Nanobody replacements against an Acidobacteriota DUF547 domain-containing protein

An arginine set among acidic neighbours marks this site on a DUF547 domain-containing protein from Acidobacteriota, next to a proline-rich loop. The binder is a 116-residue nanobody. All complexes here are computed models, and the outcomes are predictions drawn from them, not measurements.

Target: MMKKNLYRRRVGLAIVCAMVLGSMSTLARAADFSYDDWGDVLAKFVDDNGLVDYQGLAADRQALDRFVDLIETTGPKSDPEAFPTREHQLAYYINAYNAHVFKAVLELSPDAKTVWGVTGTGYGFFVRMKVIVDGEKMSLKSLEDDIVRDGFKDPRIHAALNCASVGCPQLPPVPFLPERLDEQLEAEMTKFVNEERNCKIDEAAGTATLSKIFDWFRKDFEEFEAERGGGGLREYINRYRPADSQLSADLKLKFAKYDKRLNRQ

Starting nanobody: QVQLQESGGGLVQPGGSLRLSCAASGDVSSIRLMGWYRQSPGKQRELVATIYPKGITAHVYSVKGRFTISRENAKNAWYLQMNSLKPEDTGVYYCHAYIRGFISSWGQGTQVTVSS

Structure prediction before any mutation:
Amino acid sequence: MMKKNLYRRRVGLAIVCAMVLGSMSTLARAADFSYDDWGDVLAKFVDDNGLVDYQGLAADRQALDRFVDLIETTGPKSDPEAFPTREHQLAYYINAYNAHVFKAVLELSPDAKTVWGVTGTGYGFFVRMKVIVDGEKMSLKSLEDDIVRDGFKDPRIHAALNCASVGCPQLPPVPFLPERLDEQLEAEMTKFVNEERNCKIDEAAGTATLSKIFDWFRKDFEEFEAERGGGGLREYINRYRPADSQLSADLKLKFAKYDKRLNRQ
Amino acid sequence: QVQLQESGGGLVQPGGSLRLSCAASGDVSSIRLMGWYRQSPGKQRELVATIYPKGITAHVYSVKGRFTISRENAKNAWYLQMNSLKPEDTGVYYCHAYIRGFISSWGQGTQVTVSS
Repeated sequence: MMKKNLYRRRVGLAIVCAMVLGSMSTLARAADFSYDDWGDVLAKFVDDNGLVDYQGLAADRQALDRFVDLIETTGPKSDPEAFPTREHQLAYYINAYNAHVFKAVLELSPDAKTVWGVTGTGYGFFVRMKVIVDGEKMSLKSLEDDIVRDGFKDPRIHAALNCASVGCPQLPPVPFLPERLDEQLEAEMTKFVNEERNCKIDEAAGTATLSKIFDWFRKDFEEFEAERGGGGLREYINRYRPADSQLSADLKLKFAKYDKRLNRQ
Repeated sequence: QVQLQESGGGLVQPGGSLRLSCAASGDVSSIRLMGWYRQSPGKQRELVATIYPKGITAHVYSVKGRFTISRENAKNAWYLQMNSLKPEDTGVYYCHAYIRGFISSWGQGTQVTVSS
């Protein structure tokens, strides 16, 4: 009798909770959360070289501001039914990072040439400044390190997070989307390692010059590659390079100076 | 609200070429992103190529240099030119669109068979 009542109460509670959450999510949250505004920003202001028209964006910023307002109040913790999979969650945080970077650049002086400041450390932009993501206040560095890097352990995000610098990965002109996230991240890493600025082989010198991103986040790439049976950074990169343009074992790896200029058009 | 119709599949020998077409009808102005997917026998559907609104394209590594996605705005049509075809390219090819809200719309698929 107590077991039957507890079972029916558990089943009834689950059905009522699911119907209430489903109805509220459908009417208020699932129907309202959309990447359309962010998609409009990317399509309009990001060119085919991944550079951003920040001046044009500053003059026409309502879509960006609506999307930032949306990610400030809605996300995986506040509405888990709208973000049911790892892909929904990771796509959300990548897009939230990039949107907050766009907004943060617009809040710099109009003459700003970099987000890294006079010291070149980026402390003000990445650490001191706070953003709100899904109701939680944090720095851009914490969003990247504590949520995206640590929470998901996918080194391809280093080809998807854009820190408003020429040395960053080029932004695609569309959002990262849950149904396509694996393909999108694979494509962005493939593009990143095949751009000469990010991987340049000099056969005569016996060197390969890599993006500084591979130096800064070397651990992420090497730990991921080791878990799938690979041997390190070289092997990680070689999974994305054409067969006729591989990093041979004899090439000495070097790292380029990071280009901290603002990634503006 | 968008209907997608593929055509151009068929039987072709290794090294041959095919051109797939996707015609869109309905609320075509709502289309934000187009792509081609394929499903090989016994495998899950996989992305092949994407075309963005400004004509920027992306292709998966296994088809890069052999396949080319393109569009013809006047006809609301998208194409996949497939060259240097291999038996591994055999499968059902699907046209896909993200429409407003980034909601998926799929075509019915067209069979491509690469065999001597």

Numbering is sequential along each chain. Every mutant is built on the best design so far, called the reference, and compared with it.

1. What does F102Y do in CDR3? Prediction: affinity is higher, and this mutant becomes the reference. Phenylalanine lies against the target's Tyr35, Asp36, Gly39, Pro175 and Leu177, whereas tyrosine keeps only Tyr35, Pro175 and Leu177. A ring suits these largely nonpolar partners, but the hydroxyl shows no hydrogen bond, leaving the gain unexplained.

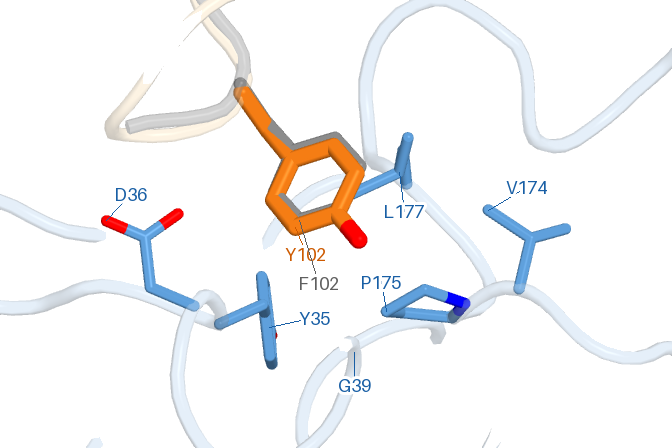
F102Y beside target Tyr35, Pro175 and Leu177, with the old side chain gray, the new one orange and target residues blue. Throughout, dashed lines are the polar contacts of just the one model drawn; some don't hold up in repeat predictions, and the text doesn't count them.

2. How does Y98L, also in CDR3, fare? Prediction: it scores far above the reference and takes its place. Tyrosine touches the target's Leu177, Glu179 and Arg180; leucine touches only Arg180, and the binder's Ser104 loses its hydrogen bond to target Glu179. These losses do not account for the improvement.

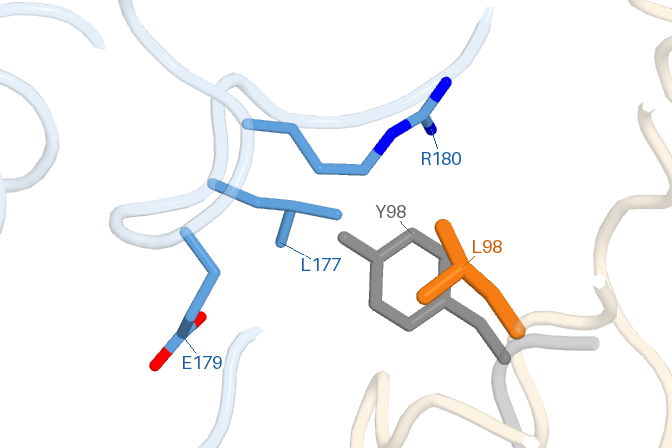
Y98L with target Leu177, Glu179 and Arg180.

3. What happens with I56R in CDR2? Prediction: it weakens binding and is set aside. Like isoleucine, arginine rests against the target's Asp48, forming no salt bridge despite the opposite charges. The binder's Pro53 also loses contact with target Ala43.

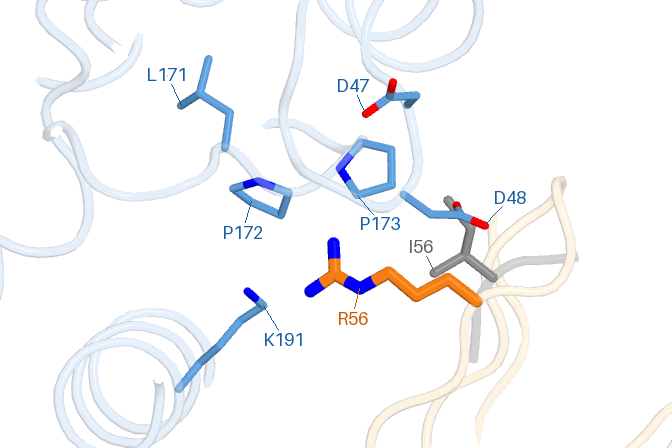
I56R near target Asp48, Pro172 and Lys191.

4. What if I56R comes with L33A in CDR1 and S104D in CDR3? Prediction: affinity is higher, and all three enter the reference. The pose shifts. The binder's Arg56 now reaches beyond target Asp48 to Pro172, hydrogen-bonds to the Gln170 backbone and forms a salt bridge with Glu188, though it sits near the positive Lys191. Binder Asp104 pairs with target Arg180, where serine had no steady partner, while Ala33, like leucine before it, only grazes target Val174. The new charge pairs may outweigh the salt bridge lost between binder Arg32 and target Asp36, but no single replacement can be credited.

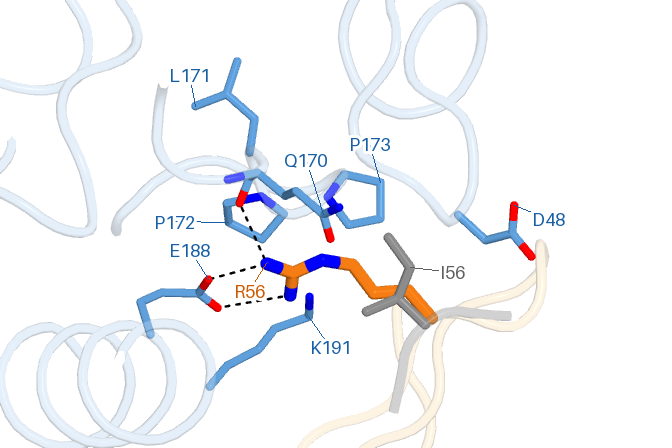
I56R with target Gln170, Glu188 and Lys191, the old binder laid onto the new pose.

5. What about Y52D in CDR2, together with L98G and D104E? Prediction: the mutant scores far below the reference, which stays. No reliable pose emerges. In the reference, the binder's Tyr52 covers target Pro173 and Val174, Leu98 meets Leu177, and Asp104 pairs with Arg180. Removing nonpolar surface may be the problem, although the effects cannot be separated.

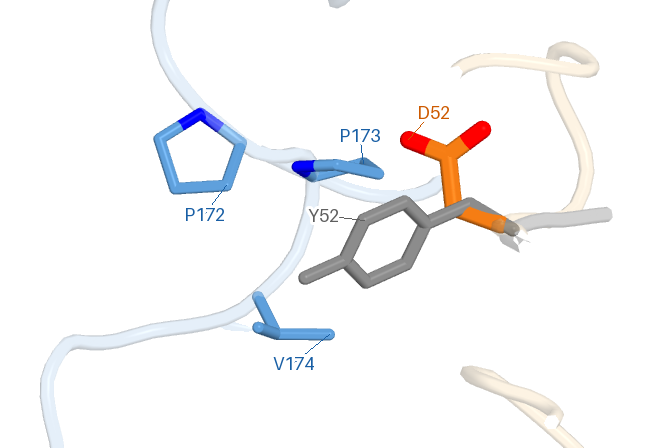
Y52D by target Pro173 and Val174, the mutant laid onto the reference pose.

6. What does G55L bring to CDR2? Prediction: affinity is lower, so glycine stays. Glycine just brushes the target's Asp48, while leucine lies against Asp47, Asp48 and Pro173. The binder's Arg56 and Thr57 gain hydrogen bonds to target Asp48, but Lys54 loses its bonds to the target backbone at Ala43 and Lys44. A greasy side chain beside carboxylates may be poor compensation.

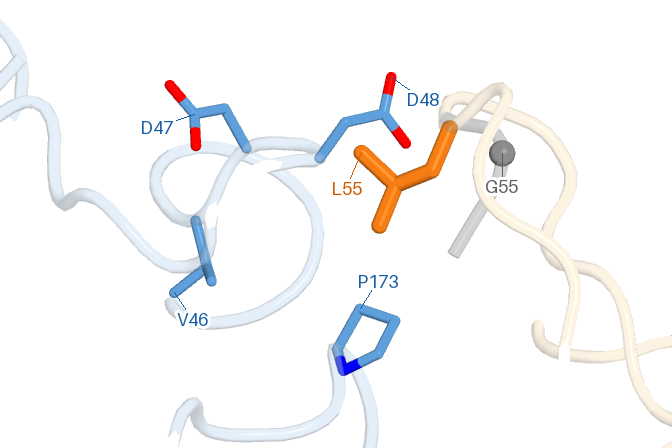
G55L with target Asp47, Asp48 and Pro173.

7. How does Y52L compare? Prediction: it weakens binding sharply and is dropped. The tyrosine ring leaves the target's Pro173 and Val174, and the model cannot place the mutant with confidence. Being nonpolar is apparently not enough here, and shape may matter too.

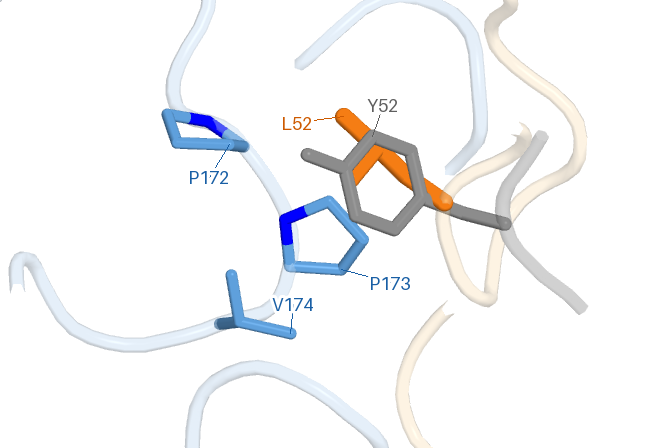
Y52L by target Pro173 and Val174, the mutant laid onto the reference pose.

8. What is the effect of K54I in CDR2? Prediction: it is expected to hurt, and lysine remains. Lysine hydrogen-bonds to the target backbone at Ala43, Lys44 and Val46. Isoleucine has no side-chain donor and instead touches target Asp47, Asp48 and Pro173. The lost bonds probably cost more than this packing returns, even with a new salt bridge from the binder's Arg100 to target Asp36.

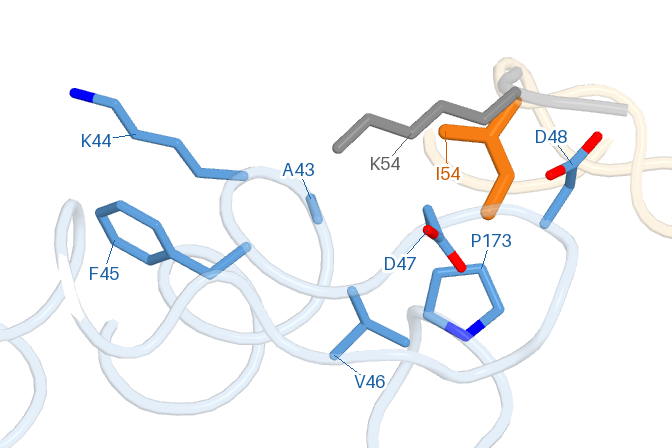
K54I with the target stretch from Ala43 to Asp48, and Pro173.

9. What follows from combining G55Y, R56D and Y102R? Prediction: affinity is far lower, and none is kept. The model finds no dependable pose. The binder gains bulk beside target Asp48, reverses the charge that paired with Glu188, and swaps the ring on Pro175 and Leu177 for a charged group. Any of these could contribute.

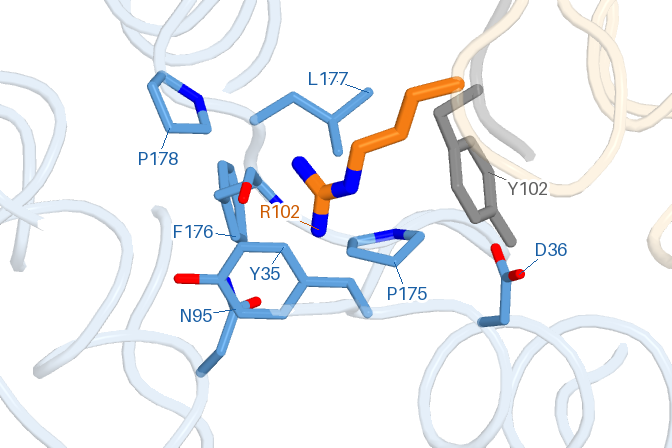
Y102R near target Tyr35, Pro175 and Leu177, the mutant laid onto the reference pose.

10. What does Y52S do? Prediction: it scores far below the reference and is discarded. Again the pose is uncertain. Small, polar serine probably cannot replace tyrosine's cover over the target's Pro173 and Val174.

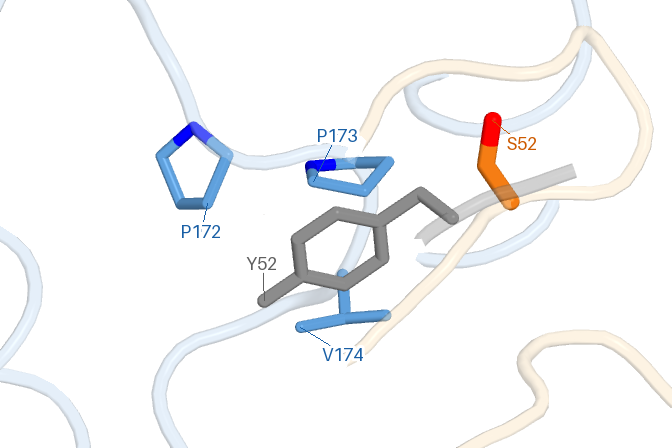
Y52S with target Pro173 and Val174.

11. How do G55L, R100K and Y102L fare together? Prediction: they weaken binding greatly, so the reference stands. The binder's Leu55 finds no stable partner, and Arg56 loses target Asp48, Gln170 and Pro172. In CDR3, Lys100 preserves arginine's salt bridge to target Asp40 but not its packing on Asp36 and Asp40. Binder Leu102 keeps target Pro175 and trades Leu177 for Tyr35. The cost may be shared between both loops.

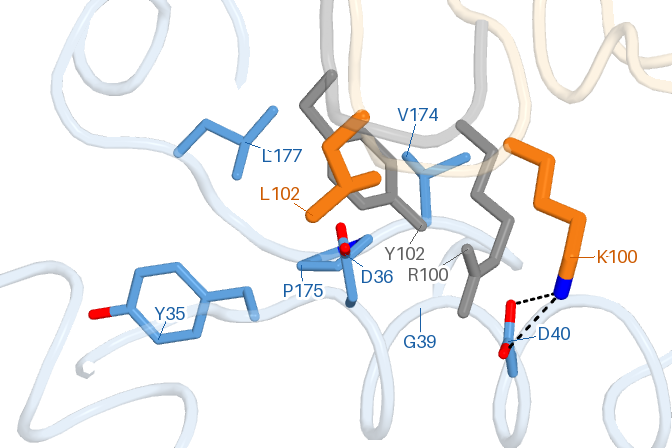
Y102L and R100K with target Tyr35, Asp36, Asp40, Pro175 and Leu177.

12. And Y102L alone? Prediction: affinity is lower, so tyrosine stays. Leucine again touches the target's Tyr35 and Pro175 but not Leu177. The binder's Arg100 stops packing on target Asp36 and Asp40, and Gly101 loses its backbone hydrogen bond to Asp36. The ring may help position this part of CDR3.

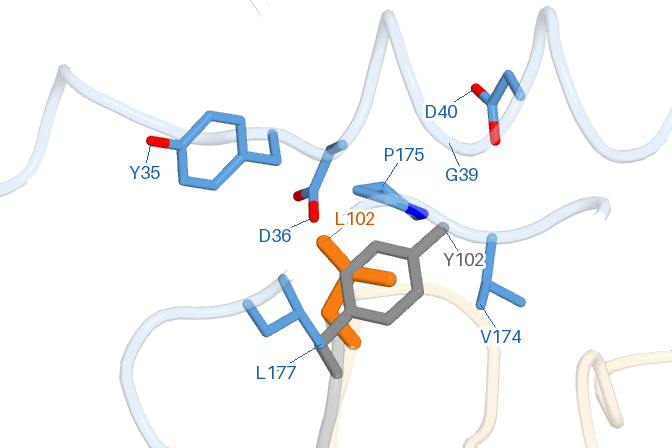
Y102L with target Tyr35, Asp36, Pro175 and Leu177.

13. What happens with G101L in CDR3? Prediction: it is expected to hurt badly and is not retained. Glycine's backbone hydrogen-bonds to the target's Asp36, which leucine merely skims. The binder's Arg100 also loses its packing on target Asp36 and Asp40. The loop may need glycine's small size or flexibility to approach closely.

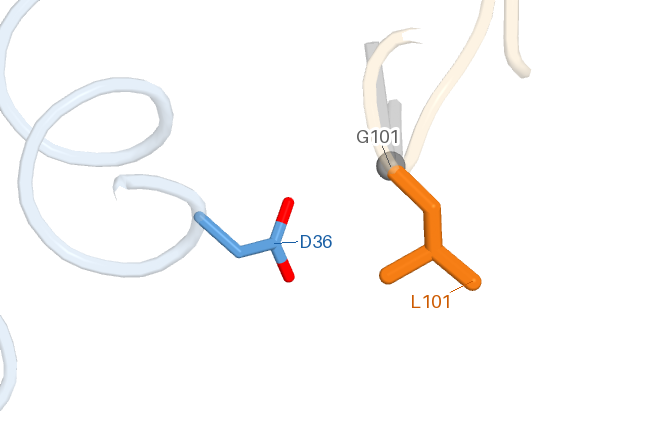
G101L with target Asp36.

14. What comes of Y52V, L98Y and R100I together? Prediction: they strengthen binding, giving a new reference. The pose shifts, and the binder's Val52 keeps target Pro173 while exchanging Val174 for Ala43. Restored Tyr98 spans target Val174, Leu177 and Arg180, where leucine met only Leu177. Binder Ile100 gives up arginine's salt bridge to target Asp40, but Arg32 regains its own to Asp36. Binder Tyr37 loses hydrogen bonds to target Arg180 and Glu183, as does Lys54 to Ala43. Tyr98 may take over the cover of target Val174, though no replacement is tested alone in this pose.

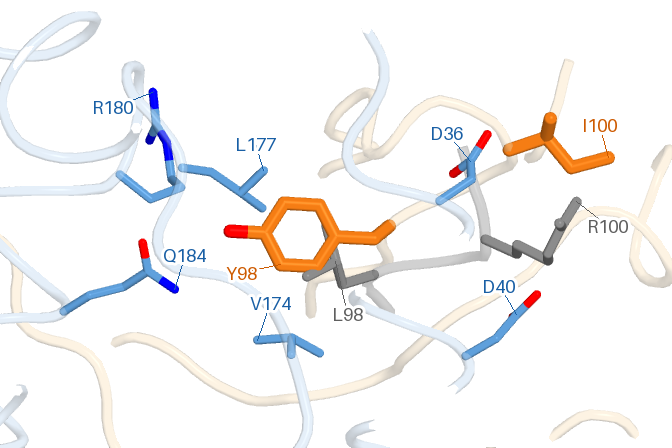
L98Y and R100I with target Asp36, Asp40, Val174, Leu177 and Arg180.

This last mutant is the best overall, with a confidently modelled interface and predicted affinity far above the start. It carries L33A, Y52V, I56R, R100I, F102Y and S104D.

Final nanobody: QVQLQESGGGLVQPGGSLRLSCAASGDVSSIRAMGWYRQSPGKQRELVATIVPKGRTAHVYSVKGRFTISRENAKNAWYLQMNSLKPEDTGVYYCHAYIIGYIDSWGQGTQVTVSS

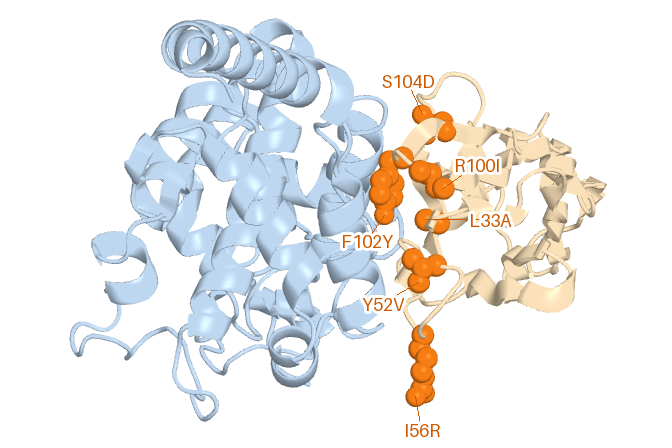
The final complex, with the target pale blue, the binder pale orange and side chains that differ from the start as orange spheres.

What does this target want from a binder? The predictions favor nonpolar cover over its Pro173, Val174, Pro175 and Leu177, supplied in the final design chiefly by the binder's Val52, Tyr98 and Tyr102. Tyrosine scores above phenylalanine and leucine at binder position 102, while the preference at 98 seems to depend on context.

Around that patch, the favored designs match charges. Binder Arg32 pairs with target Asp36 and Asp40, Asp104 with Arg180, and Arg45 with Glu183. Glycine at binder position 101 keeps a backbone bond to target Asp36. The framework contributes too, with binder Tyr61 against target Ala187, Glu188 and Lys191.

The predictions disfavor leucine at binder positions 55 and 101, isoleucine at 54, and leucine or serine at 52. Val52 and Arg56 appear in improved designs only alongside other replacements and a shifted pose, so neither should be assumed to help alone.